# A nanobody interface with a Bacteroides UpxZ protein

## The starting complex

The starting design was a 118-residue nanobody modelled against helices and loops of the UpxZ family transcription anti-terminator antagonist from Bacteroides thetaiotaomicron. All structures and effects described here came from prediction, not measurement. Numbering is sequential along each chain and follows no antibody scheme.

Target: MMGILLQKKIADLYSLANRLLHIGDNEGYVYADDLSALQQSIHKQINDLYSQRGETPEQDATLCLAILQGYNVSMYANPEDEDRKRSVLQRSLTLLDALPPSLLKQQLSAVCHGMQELCETN

Starting nanobody: ELQLVESGGGLVQAGGSLTVSCAASGFIIGFKLVGWSRQAPGKERELVAYIFPSGSTHYEDTVKGRFTISRDNAKNTLYLQMNSLKPEDTAMYYCARYNPFNGEPDYWGQGTQVTVSG

In CDR1, Phe31 lay against target Ile23, Val30, Leu35 and Met75, while Lys32 joined Arg97 of CDR3 in forming salt bridges to target Asp25. CDR2 reached target residues 72–75, Gly114 and Glu117. Pro100 and Phe101 of CDR3 covered the helical surface around target Leu21.

## The CDR3 tip and the rim

Step 1 combined Gly26Leu and Phe101Glu. Gly26 in CDR1 had grazed target residues 24–26, whereas Phe101 had nestled among target Tyr14, Ala17, Asn18, Leu21, Gln69 and Val73. The variant ranked worse than the start and could not be placed confidently. A carboxylate in that largely nonpolar patch was probably costly, although neither mutation was tested alone.

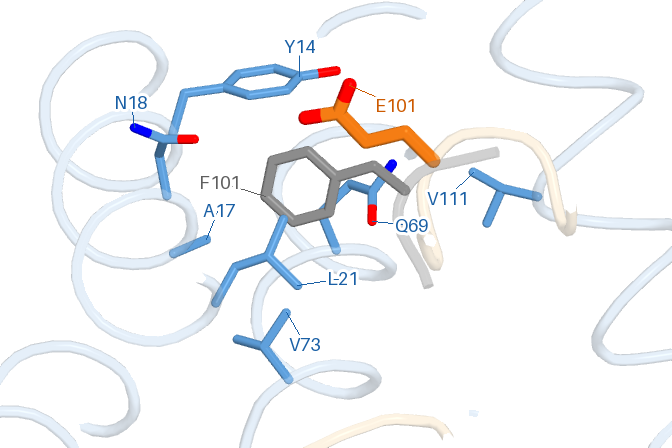
Phe101Glu is shown near target Tyr14, Leu21 and Val73, with the old side chain gray, the new one orange and target residues blue. Here and below, any dashes link polar atoms that lie close in one sampled model; only those that persist from model to model count as bonds in the text.

In step 2, Ser56Asn altered a CDR2 residue that had only brushed target Glu82. It came out behind in the prediction. No reliable pose emerged, and so slight an original contact did not explain the loss.

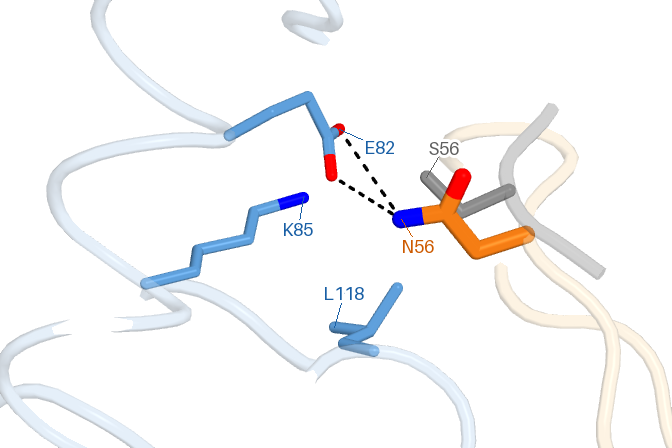
Ser56Asn is shown with target Glu82, Lys85 and Leu118.

## CDR2 and its neighbours around target Asn72

Step 3 introduced Phe52Arg, replacing a ring that had rested on target Asn72. The modelled interaction got weaker, and the pose was uncertain. A long, charged side chain may have been a poor substitute for a compact ring.

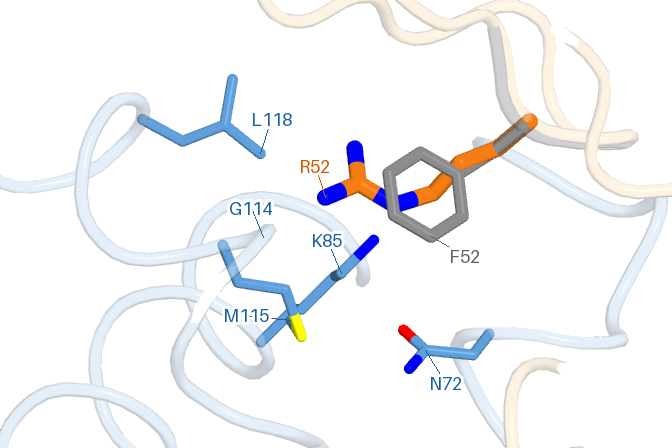
Phe52Arg, laid onto the earlier design's pose, is shown with target Asn72, Lys85 and Met115.

Step 4, Phe52Tyr, added a hydroxyl to the same ring beside target Asn72. This variant ranked lower than the start. Tyr52 kept that contact, so the contacts left the decline unexplained.

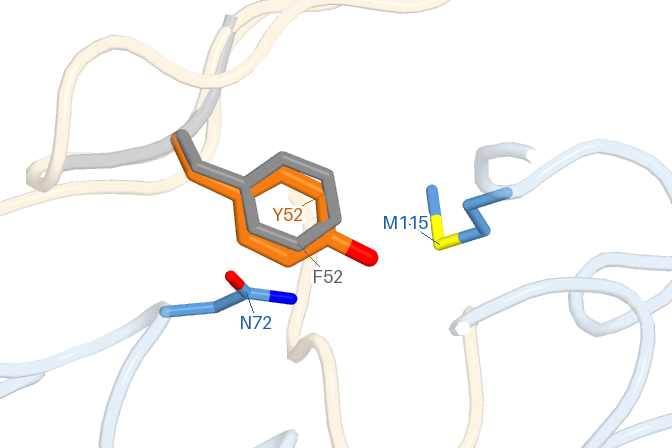
Phe52Tyr is shown with target Asn72 and Met115, the old binder laid onto the new pose.

In step 5, Phe52Asn exchanged the ring on target Asn72 for a small amide. The mutation was predicted to destabilize the complex. Asn52 made no persistent target contact, suggesting that it offered too little packing surface.

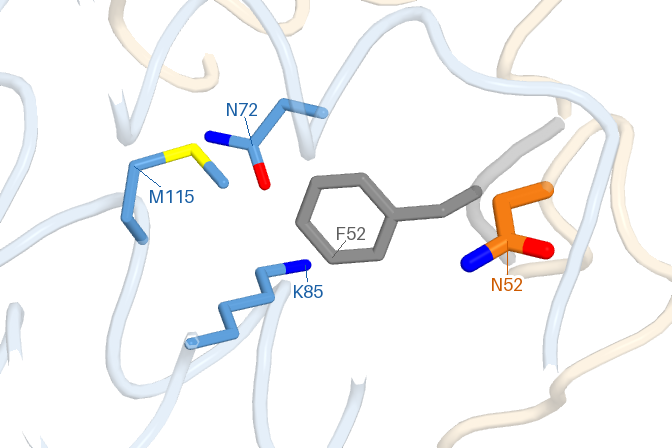
Phe52Asn is shown with target Asn72, Lys85 and Met115.

Step 6 paired Pro53Thr with Phe101Trp. The proline had touched target Val73 and Met75, and the phenylalanine the patch around target Leu21. The pair ranked far worse and lacked a dependable pose. A loosened CDR2, an oversized indole in CDR3, or both could have been responsible.

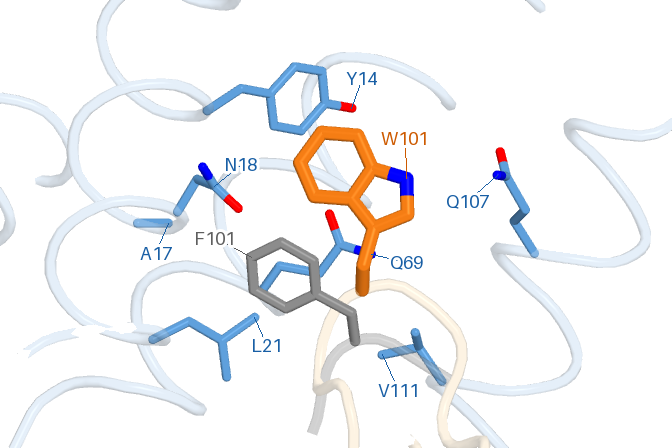
Phe101Trp is shown with target Tyr14, Leu21 and Gln69.

Step 7 made Pro53Leu alone, again removing the proline from target Val73 and Met75. The modelled interaction became far weaker, with no trustworthy placement. Because leucine is also nonpolar, proline's shape or backbone restraint probably mattered more than hydrophobicity.

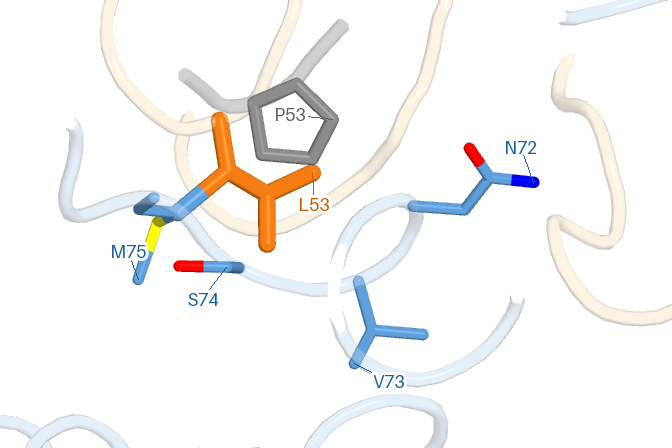
Pro53Leu is shown with target Asn72, Val73, Ser74 and Met75.

## The Asp25 loop and the helical face

Step 8 combined Lys32Arg and His58Tyr. Besides pairing with target Asp25, Lys32 had hydrogen-bonded to the backbone of target Leu21 and Ile23. His58 in CDR2 had bonded to the backbone of target Gly114 and leaned on Glu117. The variant came out far behind the start, its pose unresolved. Arginine's broader head may not have fitted the lysine's hydrogen-bond network, but the two effects could not be separated.

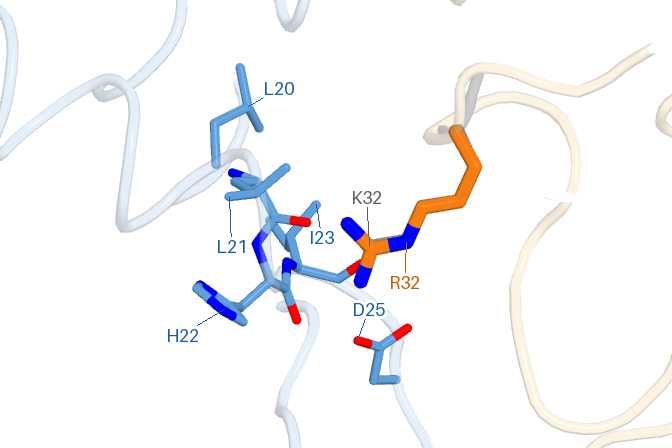
Lys32Arg, laid onto the earlier design's pose, is shown with target Leu21, Ile23 and Asp25.

Step 9 combined Phe52His and Phe101Met, replacing the rings on target Asn72 and the Leu21 patch, respectively. The variant ranked better and became the best design so far. In a shifted pose, His52 met target Met75, while Met101 touched target Tyr14, Ala17, Leu21, Gln69 and Val73 and hydrogen-bonded through its backbone to Gln69. Binder Leu33 and Tyr50 gained contact with target Leu118, and binder Phe31 left target Ile23. Flexible methionine may have let the nanobody settle differently, though this step isolated neither mutation.

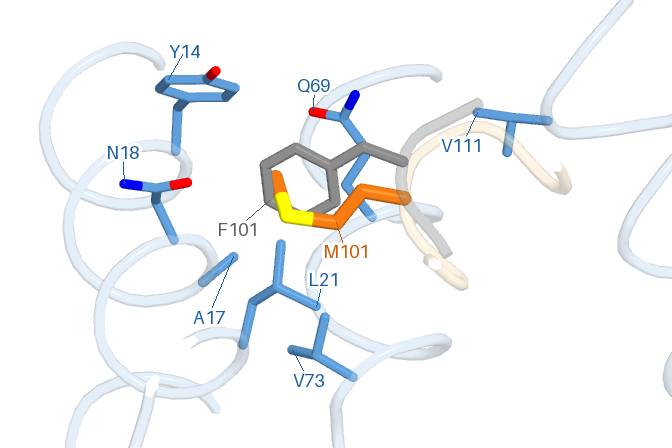
Phe101Met is shown with target Tyr14, Ala17, Leu21, Gln69 and Val73.

On this background, step 10 added Phe27Tyr and Tyr50Met. Phe27 in CDR1 had skimmed target Gly24 and Asp25, while Tyr50 in CDR2 had lain against target Leu118 and bonded to its backbone. The design ranked far lower and gave no convincing pose. Methionine cannot replace tyrosine's hydroxyl, a plausible cause, although Phe27Tyr may have contributed.

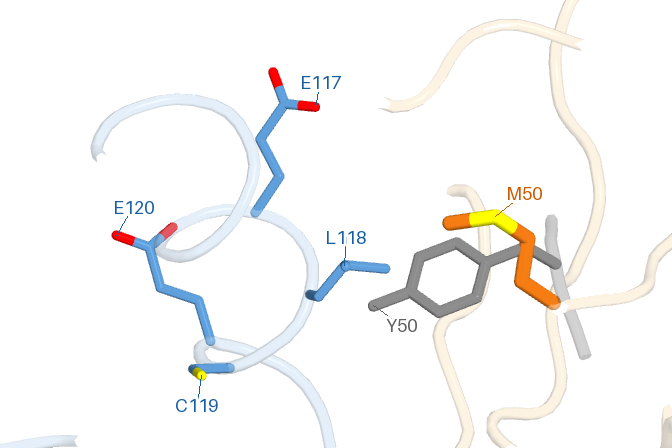
Tyr50Met is shown with target Glu117, Leu118 and Glu120.

Step 11 joined Ile28Thr in CDR1 with His58Tyr. Ile28 had contacted target Gly28 and Tyr29, and His58 now lay against target Glu120. The modelled interaction weakened. Tyr58 kept its partner and binder Phe31 regained target Ile23, but Thr28 only grazed target Gly24, pointing tentatively to lost isoleucine packing.

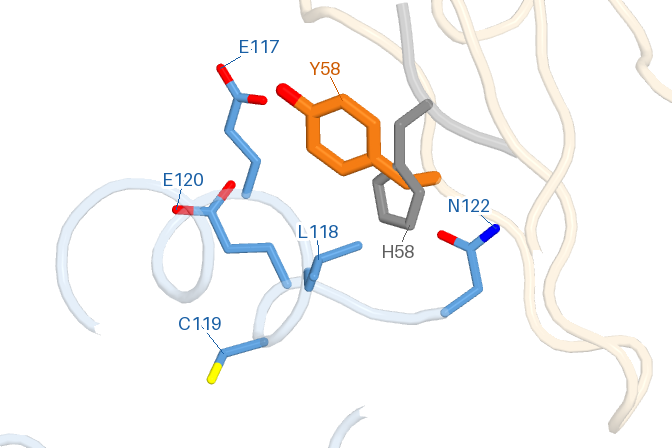
His58Tyr is shown with target Glu117, Glu120 and Asn122.

In step 12, Arg97Gly and Asn99Asp changed CDR3 residues that had paired with target Asp25 and touched target Leu21, respectively. Together they were predicted to destabilize the complex greatly, and the placement was unreliable. Removing a positive charge while adding a negative one near target Asp25 was probably unfavorable.

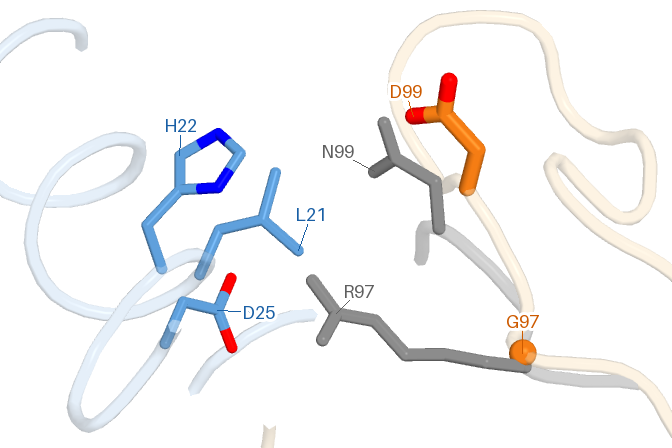
Arg97Gly and Asn99Asp, laid onto the earlier design's pose, are shown with target Leu21, His22 and Asp25.

## CDR3 against the target helices

Step 13, Met101Phe, restored the original residue on the target's Leu21 patch while keeping binder His52. It ranked worse than the best design so far. Phe101 lacked methionine's contact with target Tyr14 and its backbone bond to Gln69, and binder Asn99 left target Leu21, although binder Phe31 and His52 gained contacts. Alongside His52, a flexible chain apparently fitted this patch better than a rigid ring.

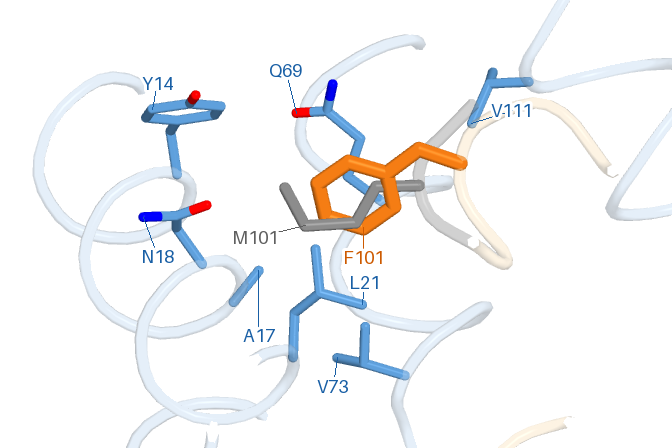
Met101Phe is shown with target Tyr14, Leu21 and Gln69.

Step 14, Gly103Phe, placed a ring where glycine had scarcely reached target Ala110 and Gly114. The variant came out ahead in the prediction and was carried forward. Phe103 lay against target Asn72, Val111, Gly114 and Leu118, probably filling unused space. Binder His52 bonded to the backbone of target Asn72 and reached Leu118. Binder Tyr50 switched its hydrogen bond to target Glu117, and binder Leu33 left target Leu118.

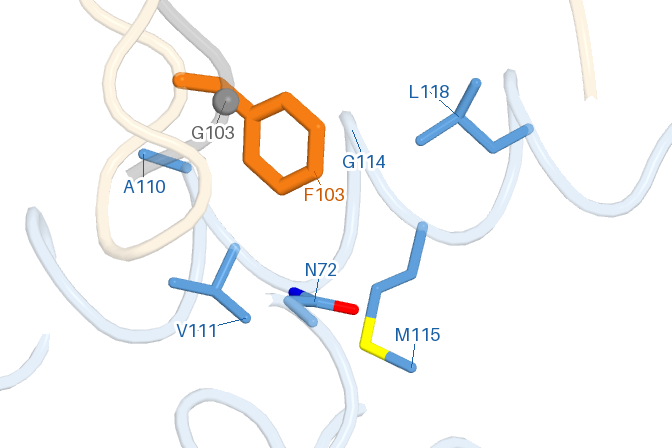
Gly103Phe is shown with target Asn72, Val111, Gly114 and Leu118.

## Contacts with the target loops

In step 15, Ser54Gly removed a CDR2 side chain at a position lightly touching target Met75. The design ranked far lower. Gly54 formed a backbone-to-backbone hydrogen bond with that methionine, but binder Tyr50 and Pro100 lost their bonds to target Glu117 and Asn72, respectively. Added loop flexibility may have unsettled the wider interface.

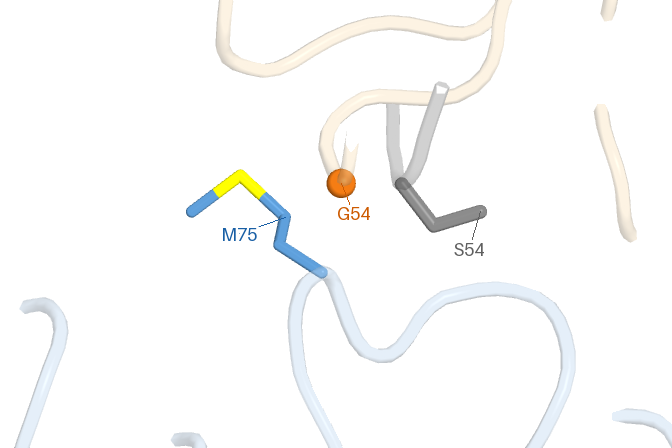
Ser54Gly is shown with target Met75.

Step 16 tested Ile28Thr alone, at the contact with target Gly28 and Tyr29. The modelled interaction got much weaker. Thr28 traded that packing for a main-chain bond to target Gly24, while binder Gly26 and Tyr50 lost bonds to target Asn26 and Glu117, respectively. The larger, nonpolar isoleucine probably held CDR1 against this loop.

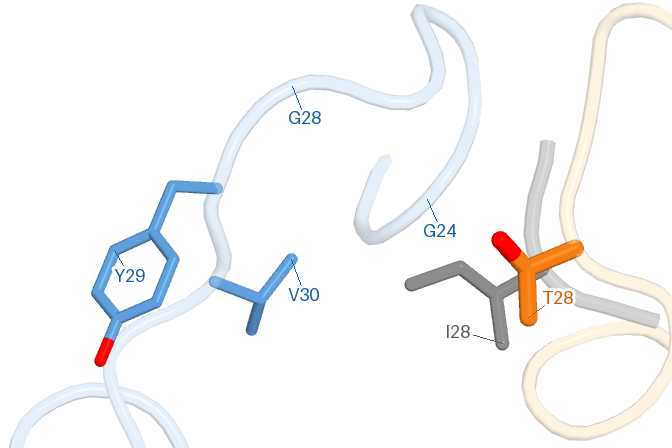
Ile28Thr is shown with target Gly24, Gly28, Tyr29 and Val30.

Step 17, Arg97His, replaced a salt-bridge partner of target Asp25. It fell far behind in the prediction. His97 had no lasting target contact, binder Lys32 lost its bond to target Ile23, and binder Met101 left target Ala17. Shorter and mostly neutral, histidine presumably lacked the reach and charge for the ion pair.

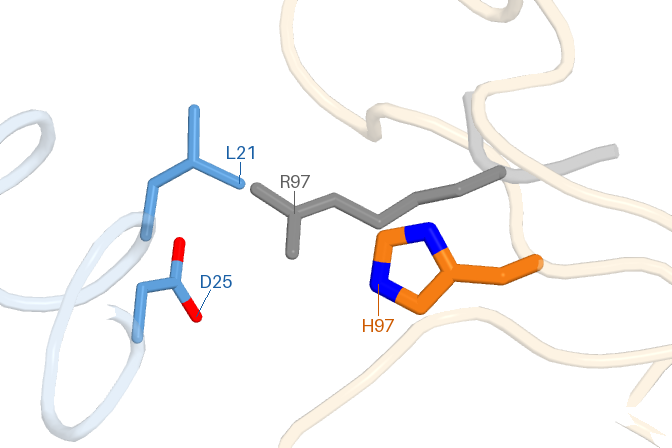
Arg97His is shown with target Leu21 and Asp25.

## The whole interface

The best design overall came from step 14 and carried Phe52His, Phe101Met and Gly103Phe. It ranked far better than the start, with a moderately confident predicted interface.

Final nanobody: ELQLVESGGGLVQAGGSLTVSCAASGFIIGFKLVGWSRQAPGKERELVAYIHPSGSTHYEDTVKGRFTISRDNAKNTLYLQMNSLKPEDTAMYYCARYNPMNFEPDYWGQGTQVTVSG

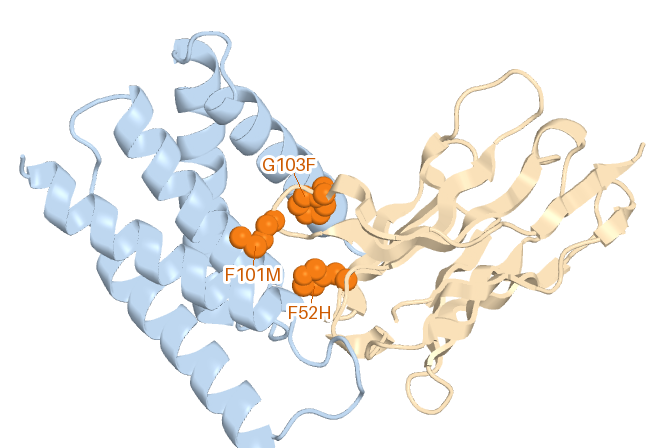
The final complex is shown with the target pale blue, the binder pale orange and the side chains that differ from the start as orange spheres.

On the target's helices, the predictions favored flexible, nonpolar Met101 against the Leu21 patch and aromatic Phe103 beside target Val111 and Leu118. At the target's Asp25 loop, the preferred design kept positively charged Lys32 and Arg97, with hydrophobic Ile28 and Phe31 nearby. In CDR2 it retained Tyr50, Pro53 and Ser54 and carried a compact ring at position 52, although histidine's own contribution was never isolated.

The predictions disfavored arginine, tyrosine or asparagine at binder position 52, leucine at 53, glycine at 54, asparagine at 56, threonine at 28 and loss of the long positive side chain at 97. Evidence against replacing binder Lys32 or Tyr50, or putting glutamate or tryptophan at 101, was less direct because it came only from paired mutations.